A tryptophan set in a helix, with leucine, isoleucine and phenylalanine close by, is the landmark of this site on Regulator of microtubule dynamics protein 1 from the spider Araneus ventricosus. The binder is a helical miniprotein of 87 residues. All structures here are modeled, so every effect on binding is a prediction and not a measurement.

The target, which may be one domain of the full protein: MERAVELNPQDSTSYYLIGEWCYAFADMPWYQRKVAAAIFASPPTSTYDEALKYFEKAEETNPLFYSMNLLMMGKCYLKINDKEKAVKYLKQARDYLVKTPDDQKAHEEAEKLLKDLIS

The starting binder: MSIFGEFMQAMSEAVLAIISNPNLSDDAKIAVLERAIELFEKFFRKYKRLKRAQGEEDDEEEDERIFRSIIRKYRRPLIRLRRRRRQ

Folding the sequences together gives this model.
């Protein structure tokens, strides 16, 4: 059933990148507002929620595969005003064993965000 | 088809549905298509980089073919819309 997913971590990488695409689109409000106003009566407010769904799917598919995925989950929860879950995932990104440059970036950004939230 | 290929196909349908909206100006449709192409190219380059970093290069040629096919689907209506805007 899910064996192909668990044996092929490409699925988690794909979910992460789809989430990152959604997040980037949502985080550019001048572009999003212009396009959304032209297409719909109000801009969609679920773009961070959509990104979060993909980051959560990536984590579900291959738990703890990528520290940046944990960081992005935390950032999405901040954007949708769920501080409790944001702190949860930011702590996991901060405490993730640093082996790669991406791990170092996730660590540093998570640490900075946590200091702002906890102080 | 890979999950990334499925995403690219779904986004192709969503973007093409946007250009069918009669309430959008040609300039708005052009802006959507130009931005979509830019974002897909940027994220496809990152996708390949991350797959290579994780040692997961198995579907690279197929993913490239899918990516190029989708970009062509965006460029066709973009060319038509640009022609209409000039006229």
């Amino acid at each position: 059933m899910e064996r192909a997913v668990e044996l092929n971590p490409q699925d988690s990488t794909s979910y992460y990148l789809i989430g990152e695409w959604c997040y980037a689109f949502a985080d550019m409000p001048w572009y999003q507002r212009k396009v959304a106003a032209a297409i719909f009566a109000s801009p969609p407010t679920s773009t961070y929620d959509e990104a979060l769904k993909y980051f959560e799917k990536a984590e579900e598919t291959n738990p703890l595969f990528y520290s940046m995925n944990l960081l992005m989950m935390g950032k999405c929860y901040l954007k949708i005003n769920d501080k409790e879950k944001a702190v949860k995932y930011l702590k996991q990104a901060r405490d993730y064993l640093v082996k790669t440059p991406d791990d170092q970036k996730a660590h540093e950004e998570a640490e900075k965000l946590l200091k702002d939230l906890i102080s | 088809m890979s999950i990334f290929g499925e995403f690219m196909q779904a986004m192709s349908e969503a973007v093409l549905a946007i250009i069918s909206n009669p309430n959008l100006s040609d300039d708005a449709k052009i802006a959507v298509l130009e931005r979509a192409i830019e974002l897909f190219e940027k994220f496809f380059r990152k996708y390949k980089r991350l797959k290579r970093a994780q040692g997961e290069e198995d579907d690279e040629e197929e993913d490239e073919r899918i990516f190029r096919s989708i970009i062509r689907k965006y460029r066709r209506p973009l060319i038509r819309l640009r022609r209409r805007r000039r006229q």

At the outset, the binder's first and second helices lie against the target around that tryptophan, Trp21. Each candidate carries substitutions in the binder and is compared with the reference, meaning the best design so far, which begins as the starting binder.

What do F7L and D59N together do to target engagement? They probably weaken it, and the reference stays. In the first helix, binder Phe7 rests against target Ile18 and Trp21, while Asp59, in the third helix, has no lasting contact. The candidate cannot be placed reliably on the target. A smaller leucine may fill the space beside Trp21 less well, but the effects of the two substitutions cannot be separated.

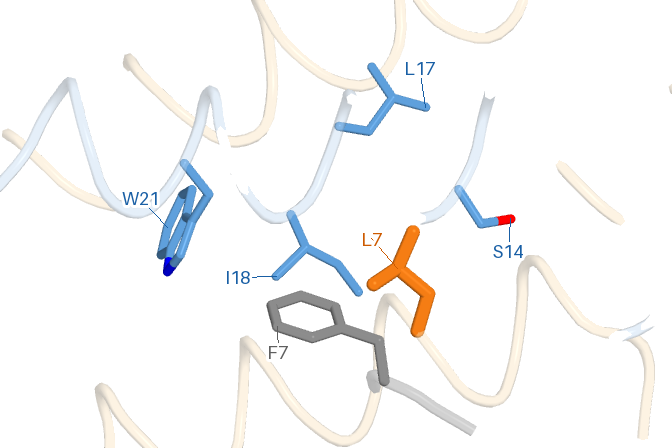
F7L near target Ile18 and Trp21, with the old side chain in gray, the new one in orange and target residues in blue. Dashes in these pictures mark polar contacts in a single prediction; the text counts only contacts that most of the models share.

Does the candidate with F7L and L39I show enhanced affinity over the reference? No, its predicted affinity is diminished, and it is set aside. Besides replacing Phe7, it alters binder Leu39, which lies against target Trp21 and Phe25 from the second helix. Again the model finds no dependable pose. Both weaker candidates share F7L, which suggests that the ring matters, although isoleucine's branch near the backbone could also disturb the fit at position 39.

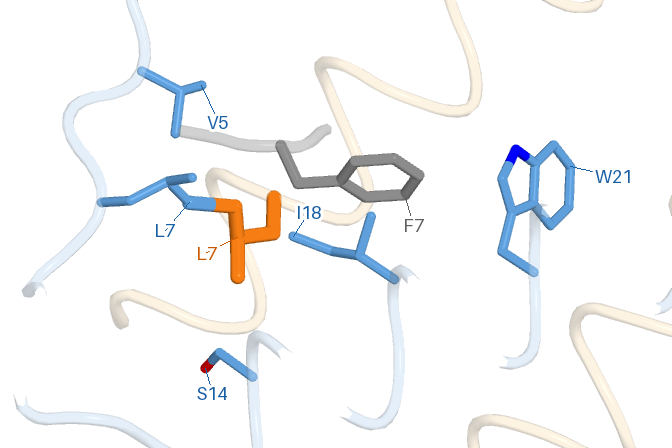
F7L with target Ser14, Ile18 and Trp21.

True or false: F43W would boost affinity. False; predicted affinity stays level, and Phe43 remains. This second-helix residue touches target Glu20 and Trp21, whereas tryptophan touches Leu17 and Trp21. The larger ring seems to fit, but it only exchanges one neighbor for another.

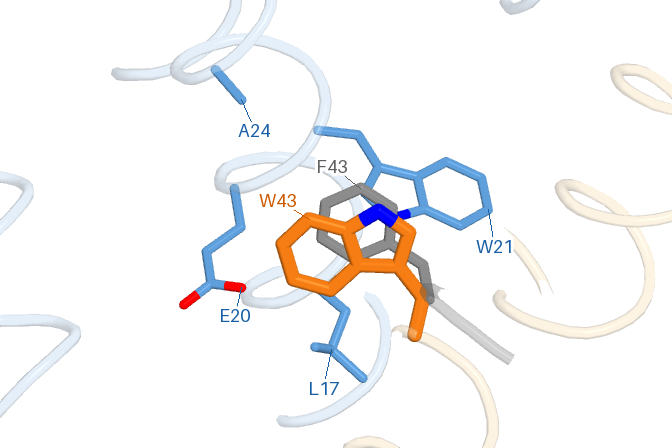
F43W among target Leu17, Glu20, Trp21 and Ala24.

How is binding affected by L50Y? Negatively, according to the prediction, so Leu50 stays. This leucine in the binder's second helix nestles among target Thr13, Tyr16, Leu17 and Tyr66. With tyrosine there, no trustworthy pose emerges. A long, rigid ring with a hydroxyl tip is plausibly too much for a space that leucine already fills.

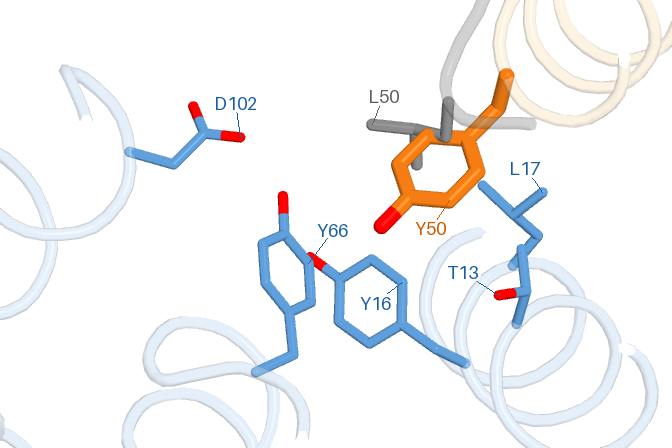
L50Y with target Thr13, Tyr16, Leu17 and Tyr66.

Is predicted binding stronger or weaker with Y47H? Neither; it is about equal, and the reference holds. Histidine keeps the contact that Tyr47, in the second helix, makes with target Leu17. Elsewhere, binder Ile18 gains target Phe40, while binder Leu39 loses target Trp21 and binder Phe43 loses target Glu20. A smaller, more polar ring appears sufficient here.

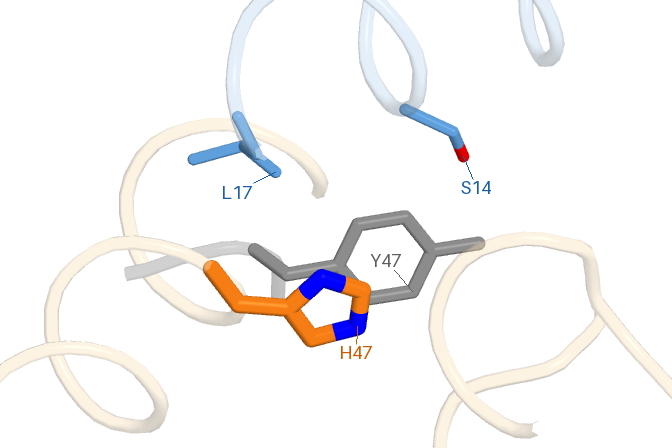
Y47H beside target Ser14 and Leu17.

Does V32W leave binding unchanged? Yes, it is essentially unchanged in the prediction, and Val32 stays. From the second helix, valine touches target Val35, and tryptophan extends this to Phe25 and Ile39. The pose shifts: binder Ile18 and Leu24 reach target Val35, and binder Leu39 reaches target Ala24, but binder Leu50 loses target Tyr16. The added bulk apparently rearranges the interface without improving it.

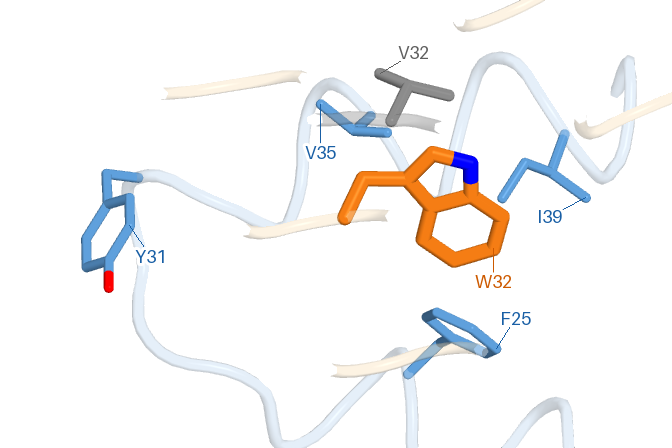
V32W with target Phe25, Tyr31, Val35 and Ile39.

Predict the consequence of A36I for target engagement. There is probably no change, and the substitution is not kept. Binder Ala36, in the second helix, has no regular partner on the target. The isoleucine candidate has an uncertain pose, so the tie deserves caution and no contacts can explain it.

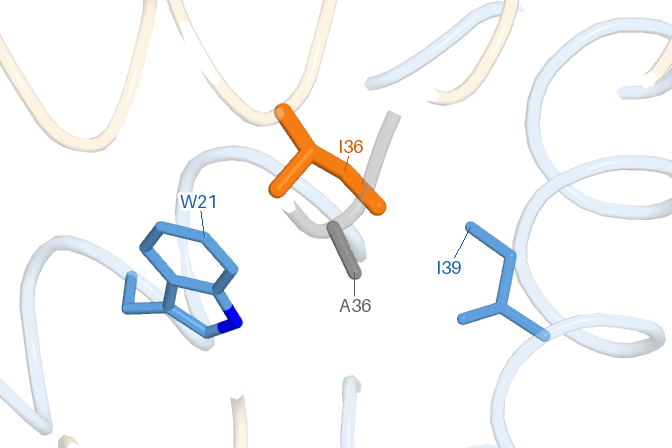
A36I near target Trp21 and Ile39.

Does Y47I give higher affinity than the reference? No, affinity is expected to fall, so Tyr47 is retained. The tyrosine leans on target Leu17, but the isoleucine candidate settles into no reliable pose. Since histidine is tolerated here, the position may prefer a flat ring to a branched aliphatic group, and hydrophobicity alone seems insufficient.

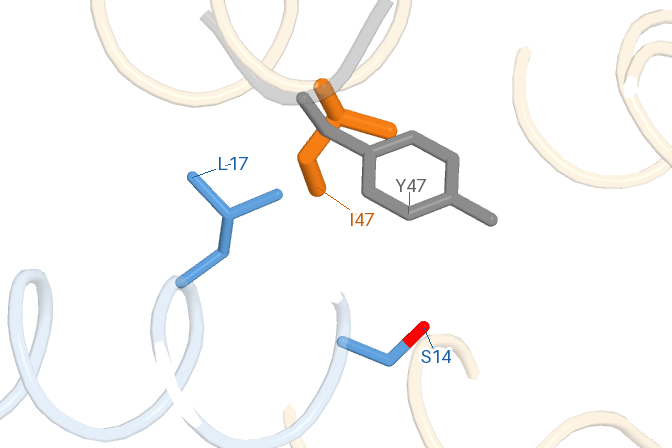
Y47I beside target Ser14 and Leu17.

True or false: R35F would raise affinity. True; predicted affinity rises greatly, and this candidate becomes the reference. Binder Arg35, in the second helix, touches only target Met28. Phenylalanine keeps that contact and adds target Phe25 and Ile39. The pose also shifts, bringing binder Phe43 against target Leu17 and binder Tyr47 against target Thr13. The likely explanation is that these nonpolar neighbors offer nothing to arginine's charge, whereas an aromatic ring can bury itself among them.

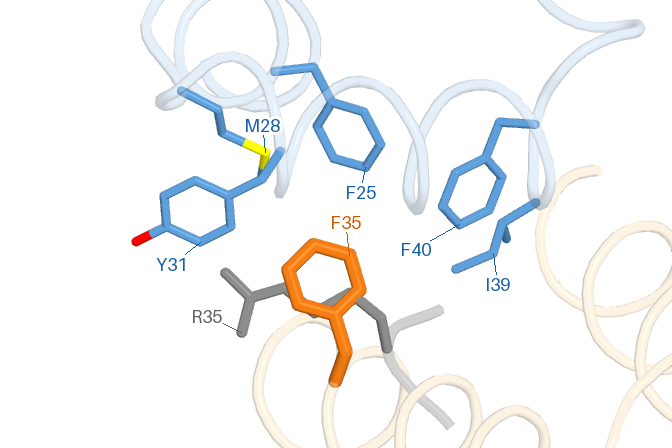
R35F among target Phe25, Met28, Tyr31, Ile39 and Phe40.

How does binding respond to A17E and E60L together? Positively, in the prediction, and both join R35F in the reference. Binder position 17 is in the first helix and position 60 in the third, and neither holds a steady contact with the target before or after. The contacts do not explain the gain. An effect on the binder's own fold is possible, but neither substitution can be credited alone.

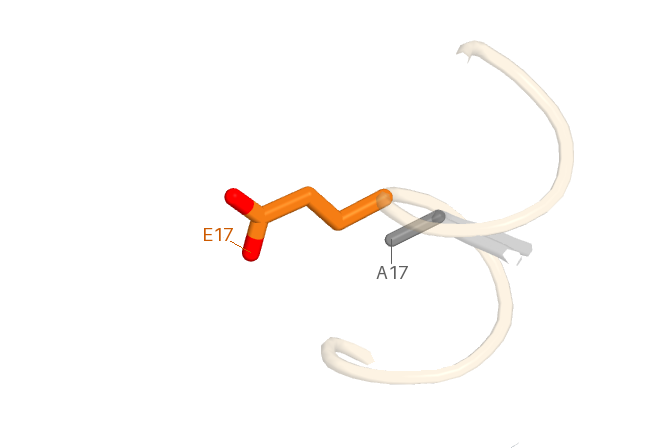
A17E, with no target residue close enough to be drawn.

Which word fits binding with F4V and F7M, stronger or weaker? Weaker, by a large predicted margin, and neither is kept. In the reference, binder Phe4 lies against target Ser14 and Leu17, with a backbone hydrogen bond to Ser14, while Phe7 covers target Ile18 and Trp21. The candidate has no convincing pose. Replacing both rings with a short valine and a flexible methionine probably deprives the first helix of much of its grip, though the share of each is unknown.

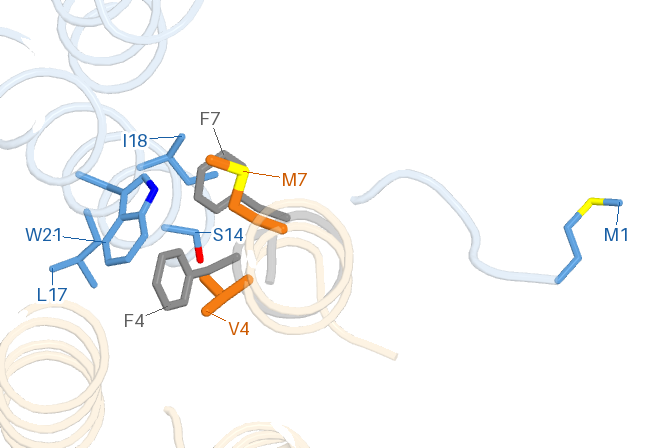
F4V and F7M with target Ser14, Leu17, Ile18 and Trp21.

Does V32I leave binding as it is? Yes, computed binding is about the same, and valine stays. In the current pose, binder Val32 touches target Ile39, and isoleucine does likewise. Binder Leu50 also picks up target Thr13. With both tryptophan and isoleucine proving neutral, position 32 seems to accept larger hydrophobic groups without rewarding them.

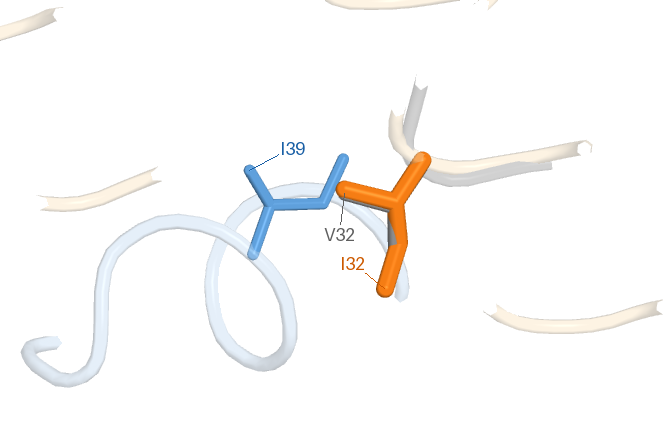
V32I next to target Ile39.

What is the likely consequence of E6R for engagement? Probably none, so the reference is unchanged. Binder Glu6, in the first helix, only grazes target Val5 and Leu7, and arginine only grazes target Val5 and Glu6. Elsewhere, binder Ile3 gains a backbone hydrogen bond to target Asp11, and binder Leu50 meets target Thr13. The reversed charge forms no salt bridge, and the position may be too peripheral to matter.

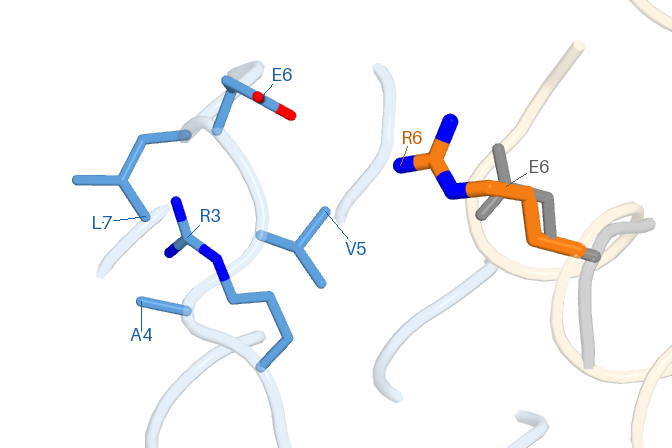
E6R near target Arg3, Val5, Glu6 and Leu7.

Does the Q54F candidate show enhanced affinity over the reference? Yes, its predicted affinity is enhanced, and Q54F is carried forward. At the end of the binder's second helix, Gln54 merely brushes target Thr13 and Phe65 in the reference. Phenylalanine sits against both and also reaches Tyr66. The two aromatic residues belong to a target loop, and they probably pair better with another ring than with a polar amide.

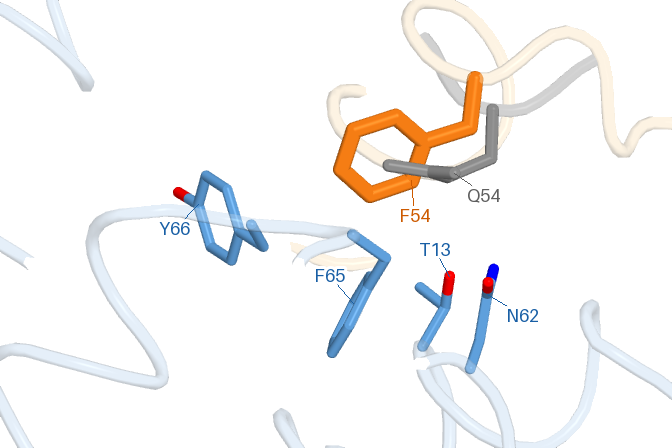
Q54F with target Thr13, Asn62, Phe65 and Tyr66.

True or false: A31E would strengthen binding. False; modeled binding stays level, and Ala31 remains. Neither alanine nor glutamate at this second-helix position keeps in contact with the target, so the new charge apparently has nothing there to act on.

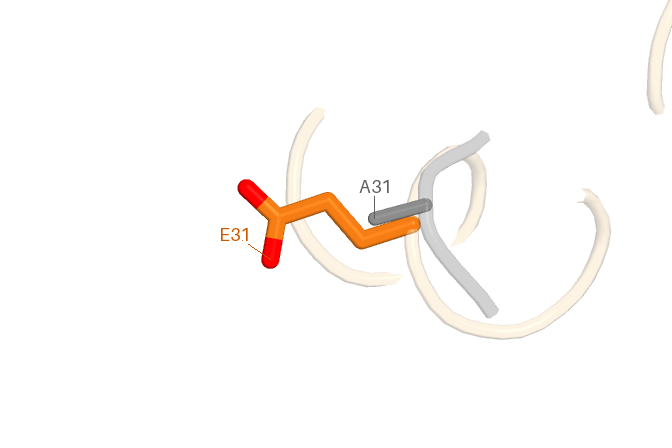
A31E, with no target residue within drawing range.

How is binding affected by Q9E and N21S? It hardly is, by prediction, and neither is adopted. Binder Gln9 lies in the first helix and Asn21 in the loop that follows. Neither they nor their replacements engage the target consistently, which fits a neutral result for these modest polar exchanges.

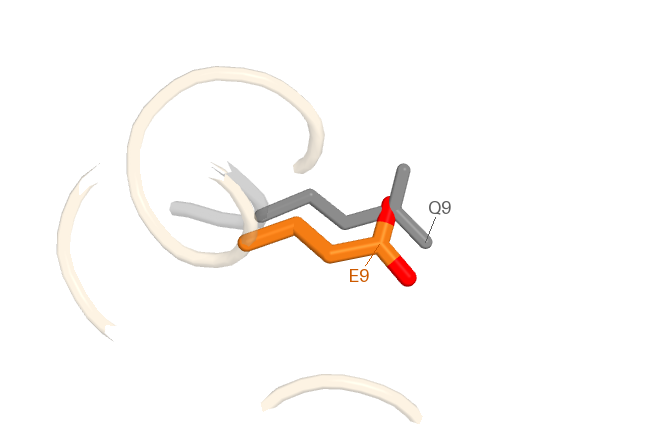
Q9E, shown without any target residue because none is near enough.

Is binding stronger or weaker with F4Y? Neither; the prediction is about equal, and Phe4 stays. Tyrosine preserves the contacts with target Ser14 and Leu17, including the backbone hydrogen bond. It also touches target Ile18 and hydrogen-bonds to Trp21, while binder Val15 loses target Phe40. The new bond may only repay the cost of taking a hydroxyl out of water, or it may be offset by the lost packing.

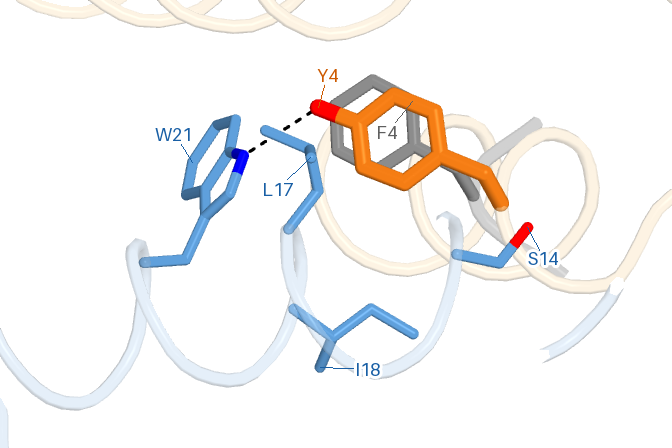
F4Y among target Ser14, Leu17, Ile18 and Trp21.

The best design overall carries A17E, R35F, Q54F and E60L. It is predicted to bind far better than the starting binder, and its interface is modeled with confidence.

Its sequence: MSIFGEFMQAMSEAVLEIISNPNLSDDAKIAVLEFAIELFEKFFRKYKRLKRAFGEEDDLEEDERIFRSIIRKYRRPLIRLRRRRRQ

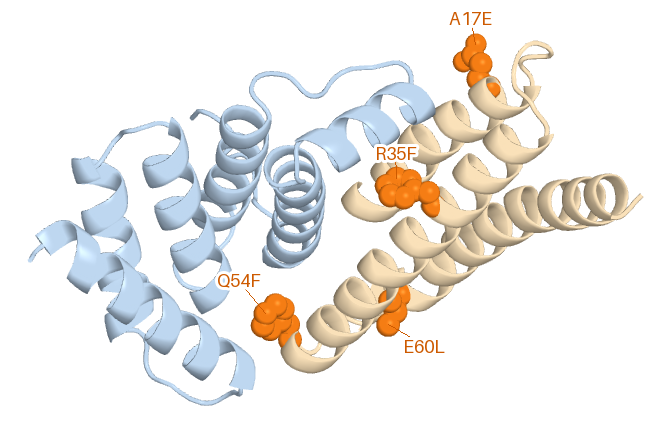
The whole final complex, with the target in pale blue, the binder in pale orange and the side chains that differ from the start as orange spheres.

For this target, the predictions favor a broad hydrophobic face with an aromatic ring toward each end. In the middle, binder Phe7, Met11, Leu39, Phe40 and Phe43 surround target Trp21, with binder Ile3 and Phe4 lying along target Ser14. At one end, phenylalanine at binder position 35, the source of the largest predicted gain, meets target Phe25, Met28, Ile39 and Phe40, with binder Val15, Ile18 and Val32 on the same patch. At the other, phenylalanine at position 54 meets target Thr13, Phe65 and Tyr66. Polar contacts border this face: binder Lys46 and Arg49 form salt bridges with target Glu20 and Asp102 respectively, and binder Glu56 hydrogen-bonds to target Thr13, although no candidate tests their worth.

The predictions also favor keeping rings at binder positions 4, 7 and 47, and leucine at 50. Tyrosine can serve at 4 and histidine at 47, while the evidence for Phe7 comes only from paired substitutions. The choices to avoid are tyrosine at 50, isoleucine at 47 and the combined loss of the rings at 4 and 7. Extra bulk at 32 or 43 brings no predicted benefit, and neither do the charge changes at 6, 9 and 31. The gains that contacts can explain come from placing a ring where a polar side chain leaves a hydrophobic patch of the target poorly covered.